Biochemist: What surface of the target does the binder cover?

Structural biologist: A stretch of helices, strands and loops where exposed aromatic and aliphatic side chains lie among acidic ones. The target is a polymerase beta nucleotidyltransferase domain-containing protein from the Patescibacteria group. Every structure and binding effect here is computed, not measured.

Biochemist: The binder is an antibody Fv, and these are the sequences.

Target: MVIKKTTTELAKKFVRDYITYLKKDKKVPIKKAYLFGSYVSNKQRNWSDIDVAIVSDKFKGKVDPYEYLWLNLRDIDVQRGIEPVGFHPKDFINQDPLAWEIKQNGIAIKFDR

Starting design: VH: QVQLLESGAVLARPGTSVKISCKASGFKLRAYTMHWVKQRPGQGLEWIGGNNAARGVSMYDPKFQGRVTITADTSTSTVFMELSSLRSEDTAVYYCARKFLKTFDYWGQGTLVTVSS VL: DIQMTQSPSSLSASVGDRVTITCKASQDIGNVLSWYQQKPEKAPKSLIYYARVLQDGVPSRFSGSGSGTDYTLTISSLQPEDFATYYCLQTGFLPFTFGGGTKVEIK

I number sequentially along each chain, with H: for heavy, L: for light and no prefix for the target. Each trial is compared with the parent sequence, the best design so far. What does L:Gly92→Val in CDR-L3 do?

Structural biologist: Predicted binding is essentially unchanged, so glycine stays. Valine trades backbone hydrogen bonds to Ser38 and Ser48 for packing against Ser38, apparently an even exchange.

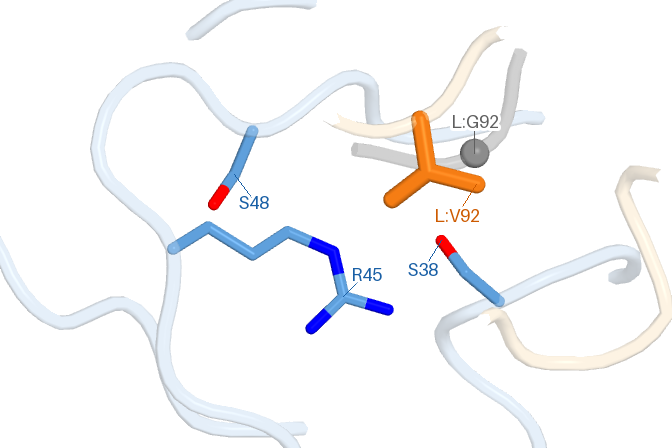
L:Gly92→Val near Ser38, Arg45 and Ser48, with the old side chain gray, the new one orange and target residues blue. These views use one predicted model apiece and draw its polar contacts as dashes; the discussion ignores those that don't recur across predictions.

Biochemist: And next door, L:Phe93→Pro?

Structural biologist: That is a better predicted binder and becomes the parent sequence. Phenylalanine lay against Ser38, Gln44 and Asn46; in a shifted pose, proline rests on Trp47. Its rigid ring may suit the indole better than phenylalanine suited those polar neighbours.

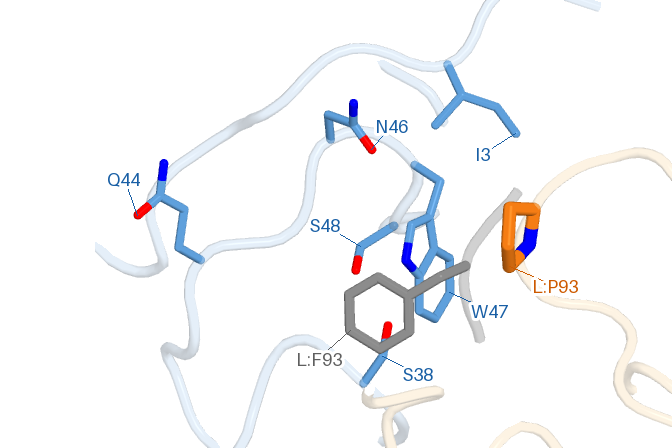
L:Phe93→Pro with Ser38, Gln44, Asn46 and Trp47.

Biochemist: What about L:Tyr50→Phe in CDR-L2?

Structural biologist: It is expected to reduce affinity. The ring still meets Phe36, but without the hydroxyl it cannot hydrogen-bond to Asp51, which probably explains the cost.

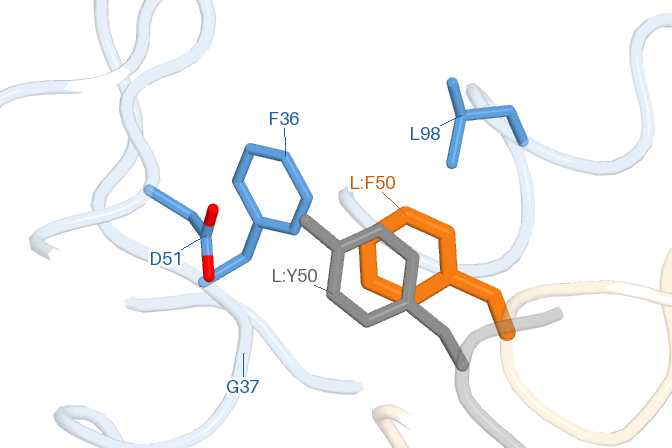
L:Tyr50→Phe with Phe36, Gly37, Asp51 and Leu98.

Biochemist: How does H:Tyr32→Val in CDR-H1 fare?

Structural biologist: Predicted binding is sharply reduced. Tyrosine lies against Tyr66 and Glu67, while the shorter valine only grazes Tyr66. The binder shifts and loses backbone hydrogen bonds to Trp70.

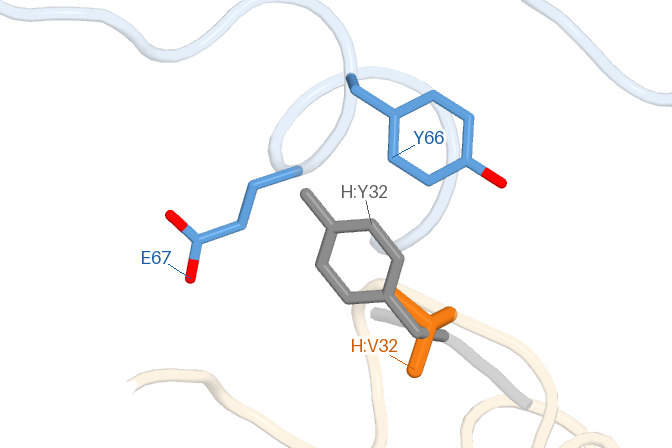
H:Tyr32→Val beside Tyr66 and Glu67.

Biochemist: Suppose L:Gly30→Asp and L:Val32→Thr come together in CDR-L1.

Structural biologist: The pair is predicted to be very harmful. Aspartate settles against Ser38, Lys43 and Trp47, where glycine made little contact, and threonine gives up most of valine's packing on Trp47. Added polarity beside the indole may be unfavorable, but either change could be responsible.

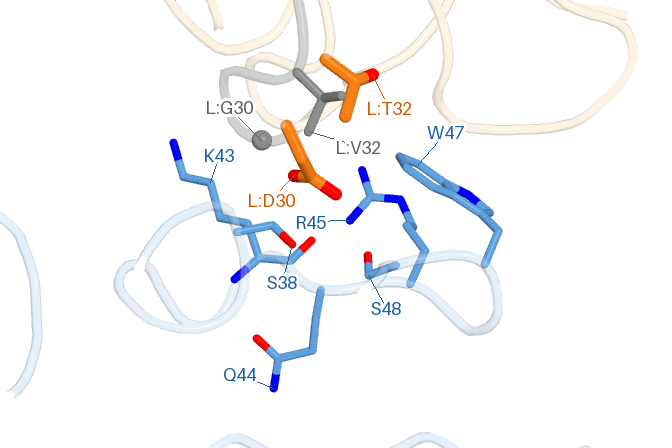
L:Gly30→Asp and L:Val32→Thr near Ser38, Lys43 and Trp47.

Biochemist: And H:Leu101→Asn in CDR-H3, with L:Gly92→Lys?

Structural biologist: That is a much poorer predicted binder, and its placement is too uncertain to read contacts from. Leucine covered Val85 and Leu98, a nonpolar patch unlikely to suit asparagine, though the lysine could also be at fault.

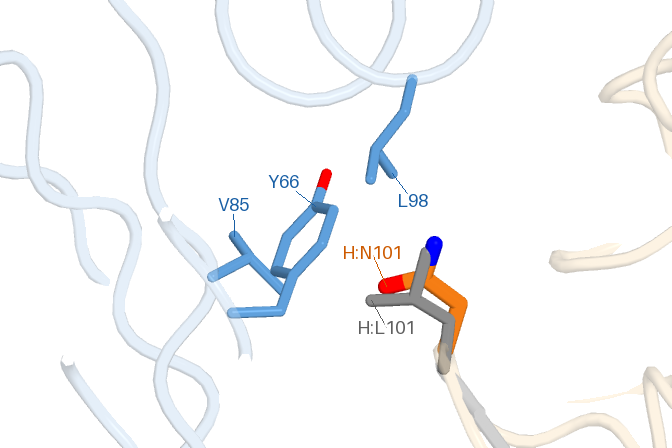
H:Leu101→Asn with Tyr66, Val85 and Leu98.

Biochemist: What comes of H:Arg55→Gln in CDR-H2, plus H:Lys102→Ser in CDR-H3?

Structural biologist: Together they are expected to reduce affinity greatly. The pose moves, and glutamine hydrogen-bonds to the backbone of Val78 and Gln79 in place of arginine's salt bridge with Asp75. Serine loses lysine's salt bridges with Asp49, Asp51 and Glu83. Removing positive charge from these acidic sites plausibly hurts, though I cannot apportion the loss.

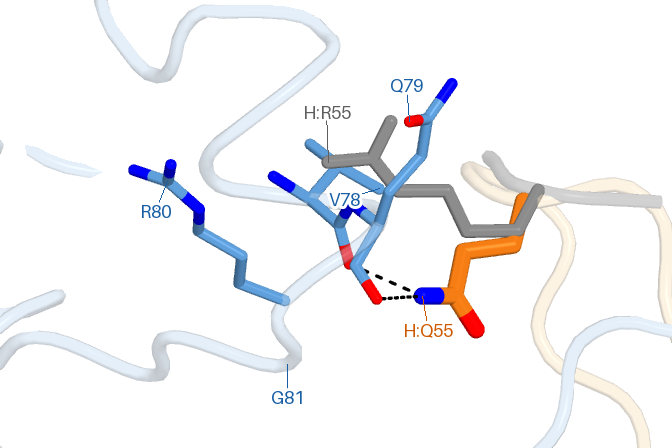
H:Arg55→Gln near Val78 and Gln79, with the old binder laid onto the new pose.

Biochemist: How about H:Met59→Trp in CDR-H2, with L:Val32→Tyr?

Structural biologist: Predicted binding is improved, and both enter the parent sequence. Valine only leaned on Trp47; tyrosine keeps that, reaches Ser38, and hydrogen-bonds to Ser38, Asp51 and the Asp49 backbone. Neither residue at H:59 makes lasting target contact. Tyrosine is the more visible explanation, but the trial does not isolate it.

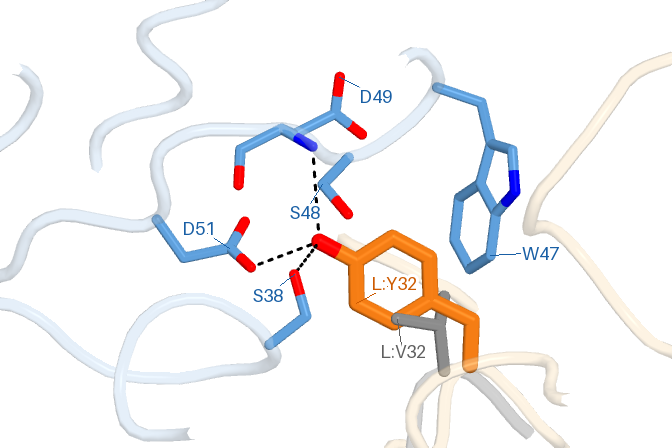
L:Val32→Tyr among Ser38, Trp47, Asp49 and Asp51.

Biochemist: What does L:Arg52→Glu in CDR-L2 do?

Structural biologist: It is predicted to be severely harmful. Arginine forms a salt bridge with Glu101, whereas glutamate brings negative charge close to it, presumably turning attraction into repulsion.

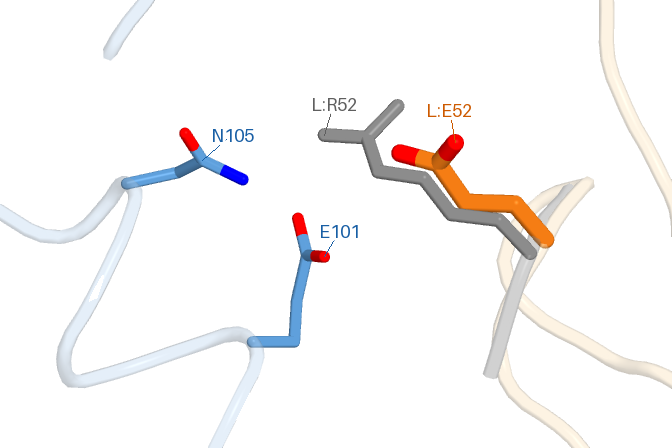
L:Arg52→Glu near Glu101 and Asn105.

Biochemist: And L:Tyr32→Thr combined with L:Pro93→Trp?

Structural biologist: Predicted binding is greatly reduced. Threonine loses tyrosine's hydrogen bonds and its hold on Trp47. Tryptophan spreads over Gln44, Asn46, Trp47 and Ser48, and the pose shifts. The lost bonds, the added bulk or both could matter.

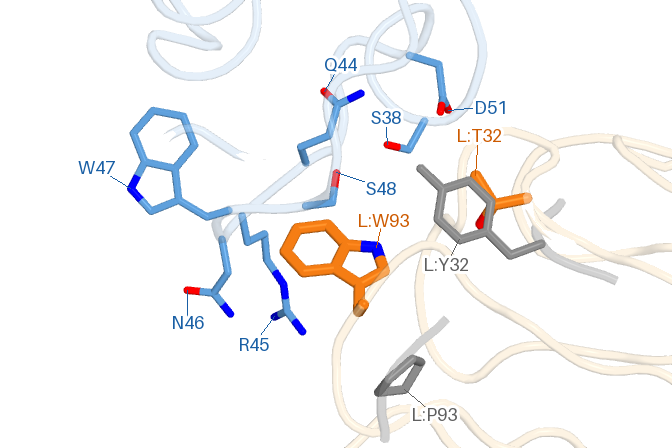
L:Pro93→Trp and L:Tyr32→Thr with Ser38, Gln44, Trp47 and Asp51.

Biochemist: Back on the heavy chain, what of H:Tyr32→Ser?

Structural biologist: It makes a far poorer predicted binder. Serine leaves Tyr66 and Glu67 and merely brushes Trp70. Taken with valine, this suggests the position needs the ring's reach, which neither small side chain supplies.

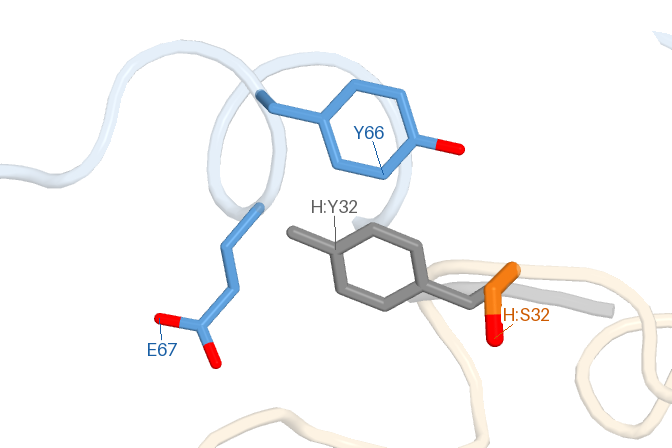
H:Tyr32→Ser beside Tyr66 and Glu67.

Biochemist: And H:Lys28→Trp, also in CDR-H1?

Structural biologist: That is expected to reduce affinity. Both residues touch Glu67 and bond to it through the backbone, so the contacts don't explain the drop. Losing positive charge near a glutamate is one possibility.

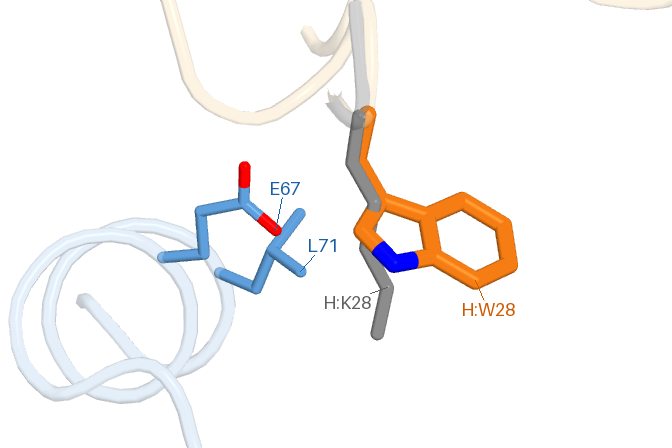
H:Lys28→Trp near Glu67 and Leu71.

Biochemist: What about the framework change L:Tyr49→Glu?

Structural biologist: It is predicted to be harmful. Tyrosine only skims Leu98, and glutamate makes no stable contact. The backbone hydrogen bond from H:Leu101 to Tyr66 also disappears, so the effect may be indirect.

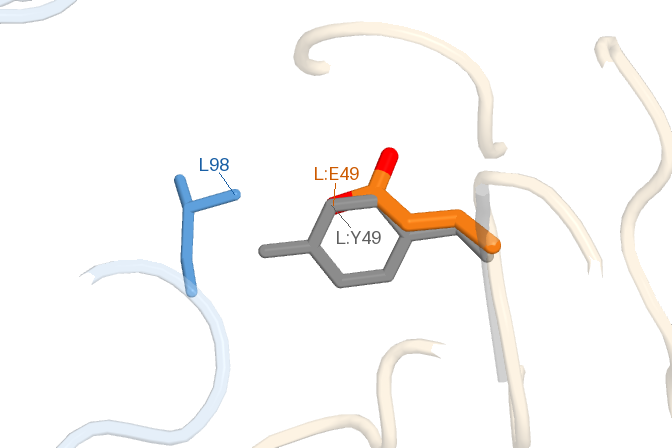
L:Tyr49→Glu near Leu98.

Biochemist: Take L:Tyr50→Pro together with L:Pro93→Val.

Structural biologist: Predicted binding is heavily reduced. Proline at L:50 abandons Phe36, Leu98 and the hydrogen bond to Asp51, while L:93 moves from Trp47 to Arg45 as the binder repositions. That fits the earlier cost of replacing this tyrosine, but valine may contribute.

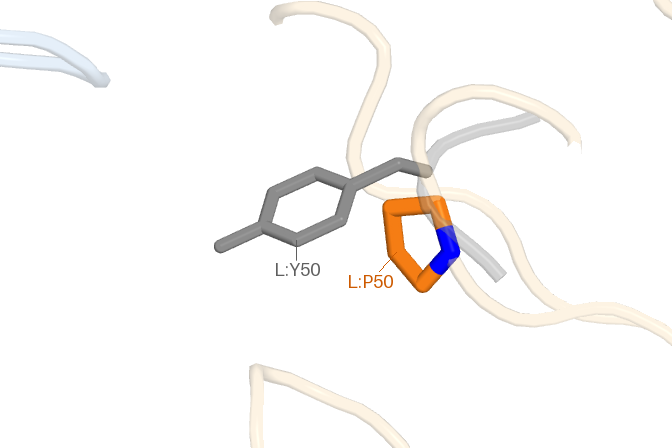
L:Tyr50→Pro, with the old binder laid onto the new pose and no target residue close enough to draw.

Biochemist: How does H:Arg55→Ile fare?

Structural biologist: It is a much poorer predicted binder. Arginine pairs with Asp75 and lies against Val78, and isoleucine does neither. H:Leu101 also lets go of Tyr66.

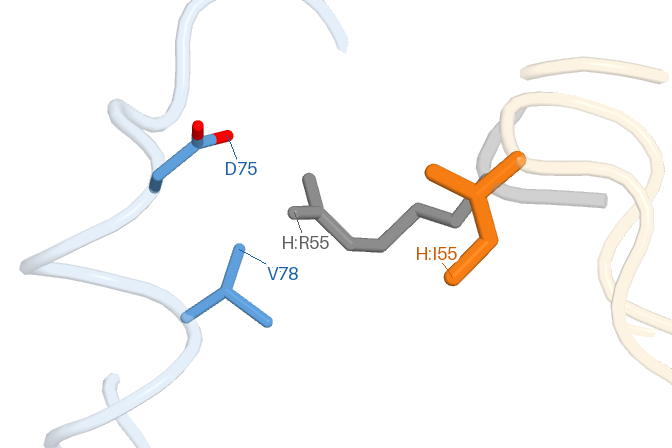
H:Arg55→Ile near Asp75 and Val78.

Biochemist: And H:Arg55→Ser?

Structural biologist: Predicted binding is reduced, though less than with isoleucine. The same contacts vanish, suggesting that arginine's length and charge matter. H:Ala31 gains a backbone hydrogen bond to Trp70, which might soften the loss.

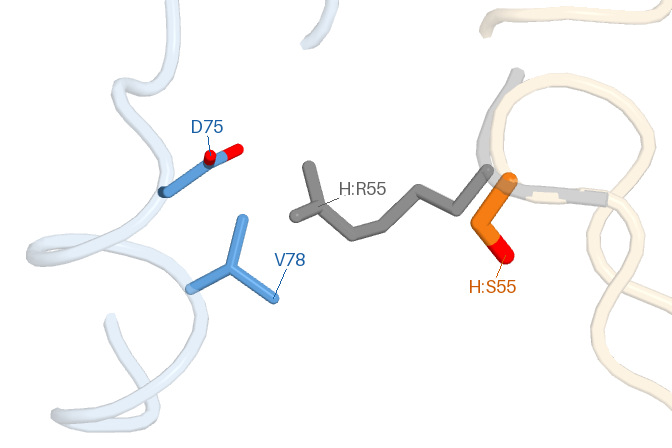
H:Arg55→Ser near Asp75 and Val78.

Biochemist: What happens with H:Phe100→Arg in CDR-H3?

Structural biologist: It is predicted to be helpful and is kept. Arginine lies against Tyr66 as phenylalanine did, and H:Tyr32 gains a hydrogen bond to Glu67. Positive charge may suit the aromatic ring and the acidic surroundings, but arginine makes no salt bridge, so the reason is uncertain.

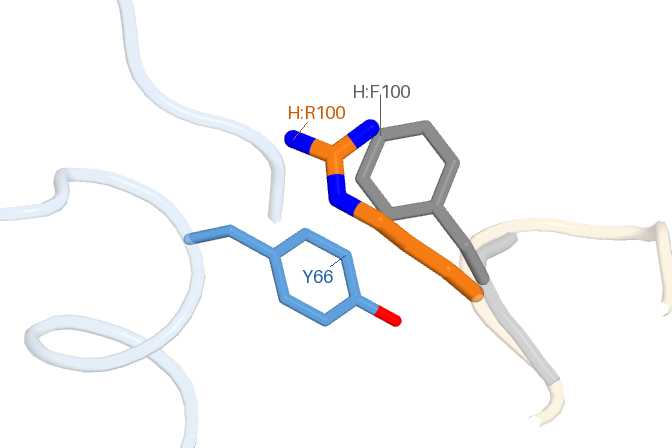
H:Phe100→Arg beside Tyr66.

Biochemist: Which design is best overall?

Structural biologist: The one carrying L:Phe93→Pro, H:Met59→Trp, L:Val32→Tyr and H:Phe100→Arg. It is a far better predicted binder than the start, with a confidently modelled interface.

Final design: VH: QVQLLESGAVLARPGTSVKISCKASGFKLRAYTMHWVKQRPGQGLEWIGGNNAARGVSWYDPKFQGRVTITADTSTSTVFMELSSLRSEDTAVYYCARKRLKTFDYWGQGTLVTVSS VL: DIQMTQSPSSLSASVGDRVTITCKASQDIGNYLSWYQQKPEKAPKSLIYYARVLQDGVPSRFSGSGSGTDYTLTISSLQPEDFATYYCLQTGPLPFTFGGGTKVEIK

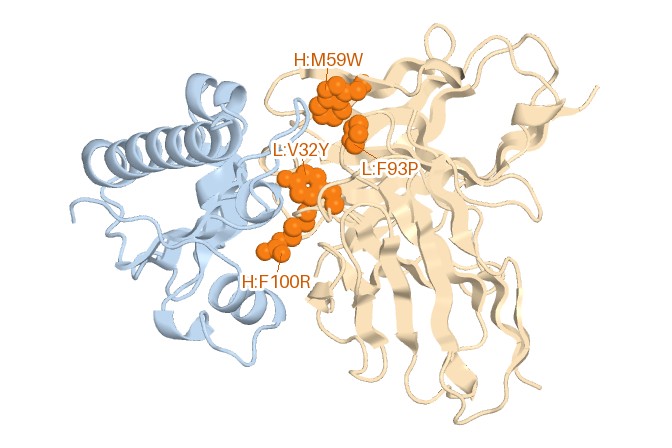
The whole final complex, with the target pale blue, the binder pale orange and side chains that differ from the start as orange spheres.

Biochemist: So what does this target want from a binder?

Structural biologist: The predictions favor tyrosines that both pack and hydrogen-bond: H:Tyr32 at Tyr66 and Glu67, L:Tyr50 at Phe36 and Asp51, and probably L:Tyr32 at Ser38, Trp47 and Asp51. They favor L:Pro93 against Trp47 and, on less direct evidence, a nonpolar H:Leu101 over Tyr66 and Val85.

They also favor long, positive side chains: L:Arg52 facing Glu101, H:Arg100 on Tyr66, H:Lys28 beside Glu67 and probably H:Lys102 between Asp49 and Glu83. H:Arg55 is preferred too, although the final model retains only its contact with Val78. By these predictions, avoid shrinking the interface tyrosines, removing the L:Tyr50 hydroxyl, stripping those positive charges, or placing glutamate at L:49 or L:52.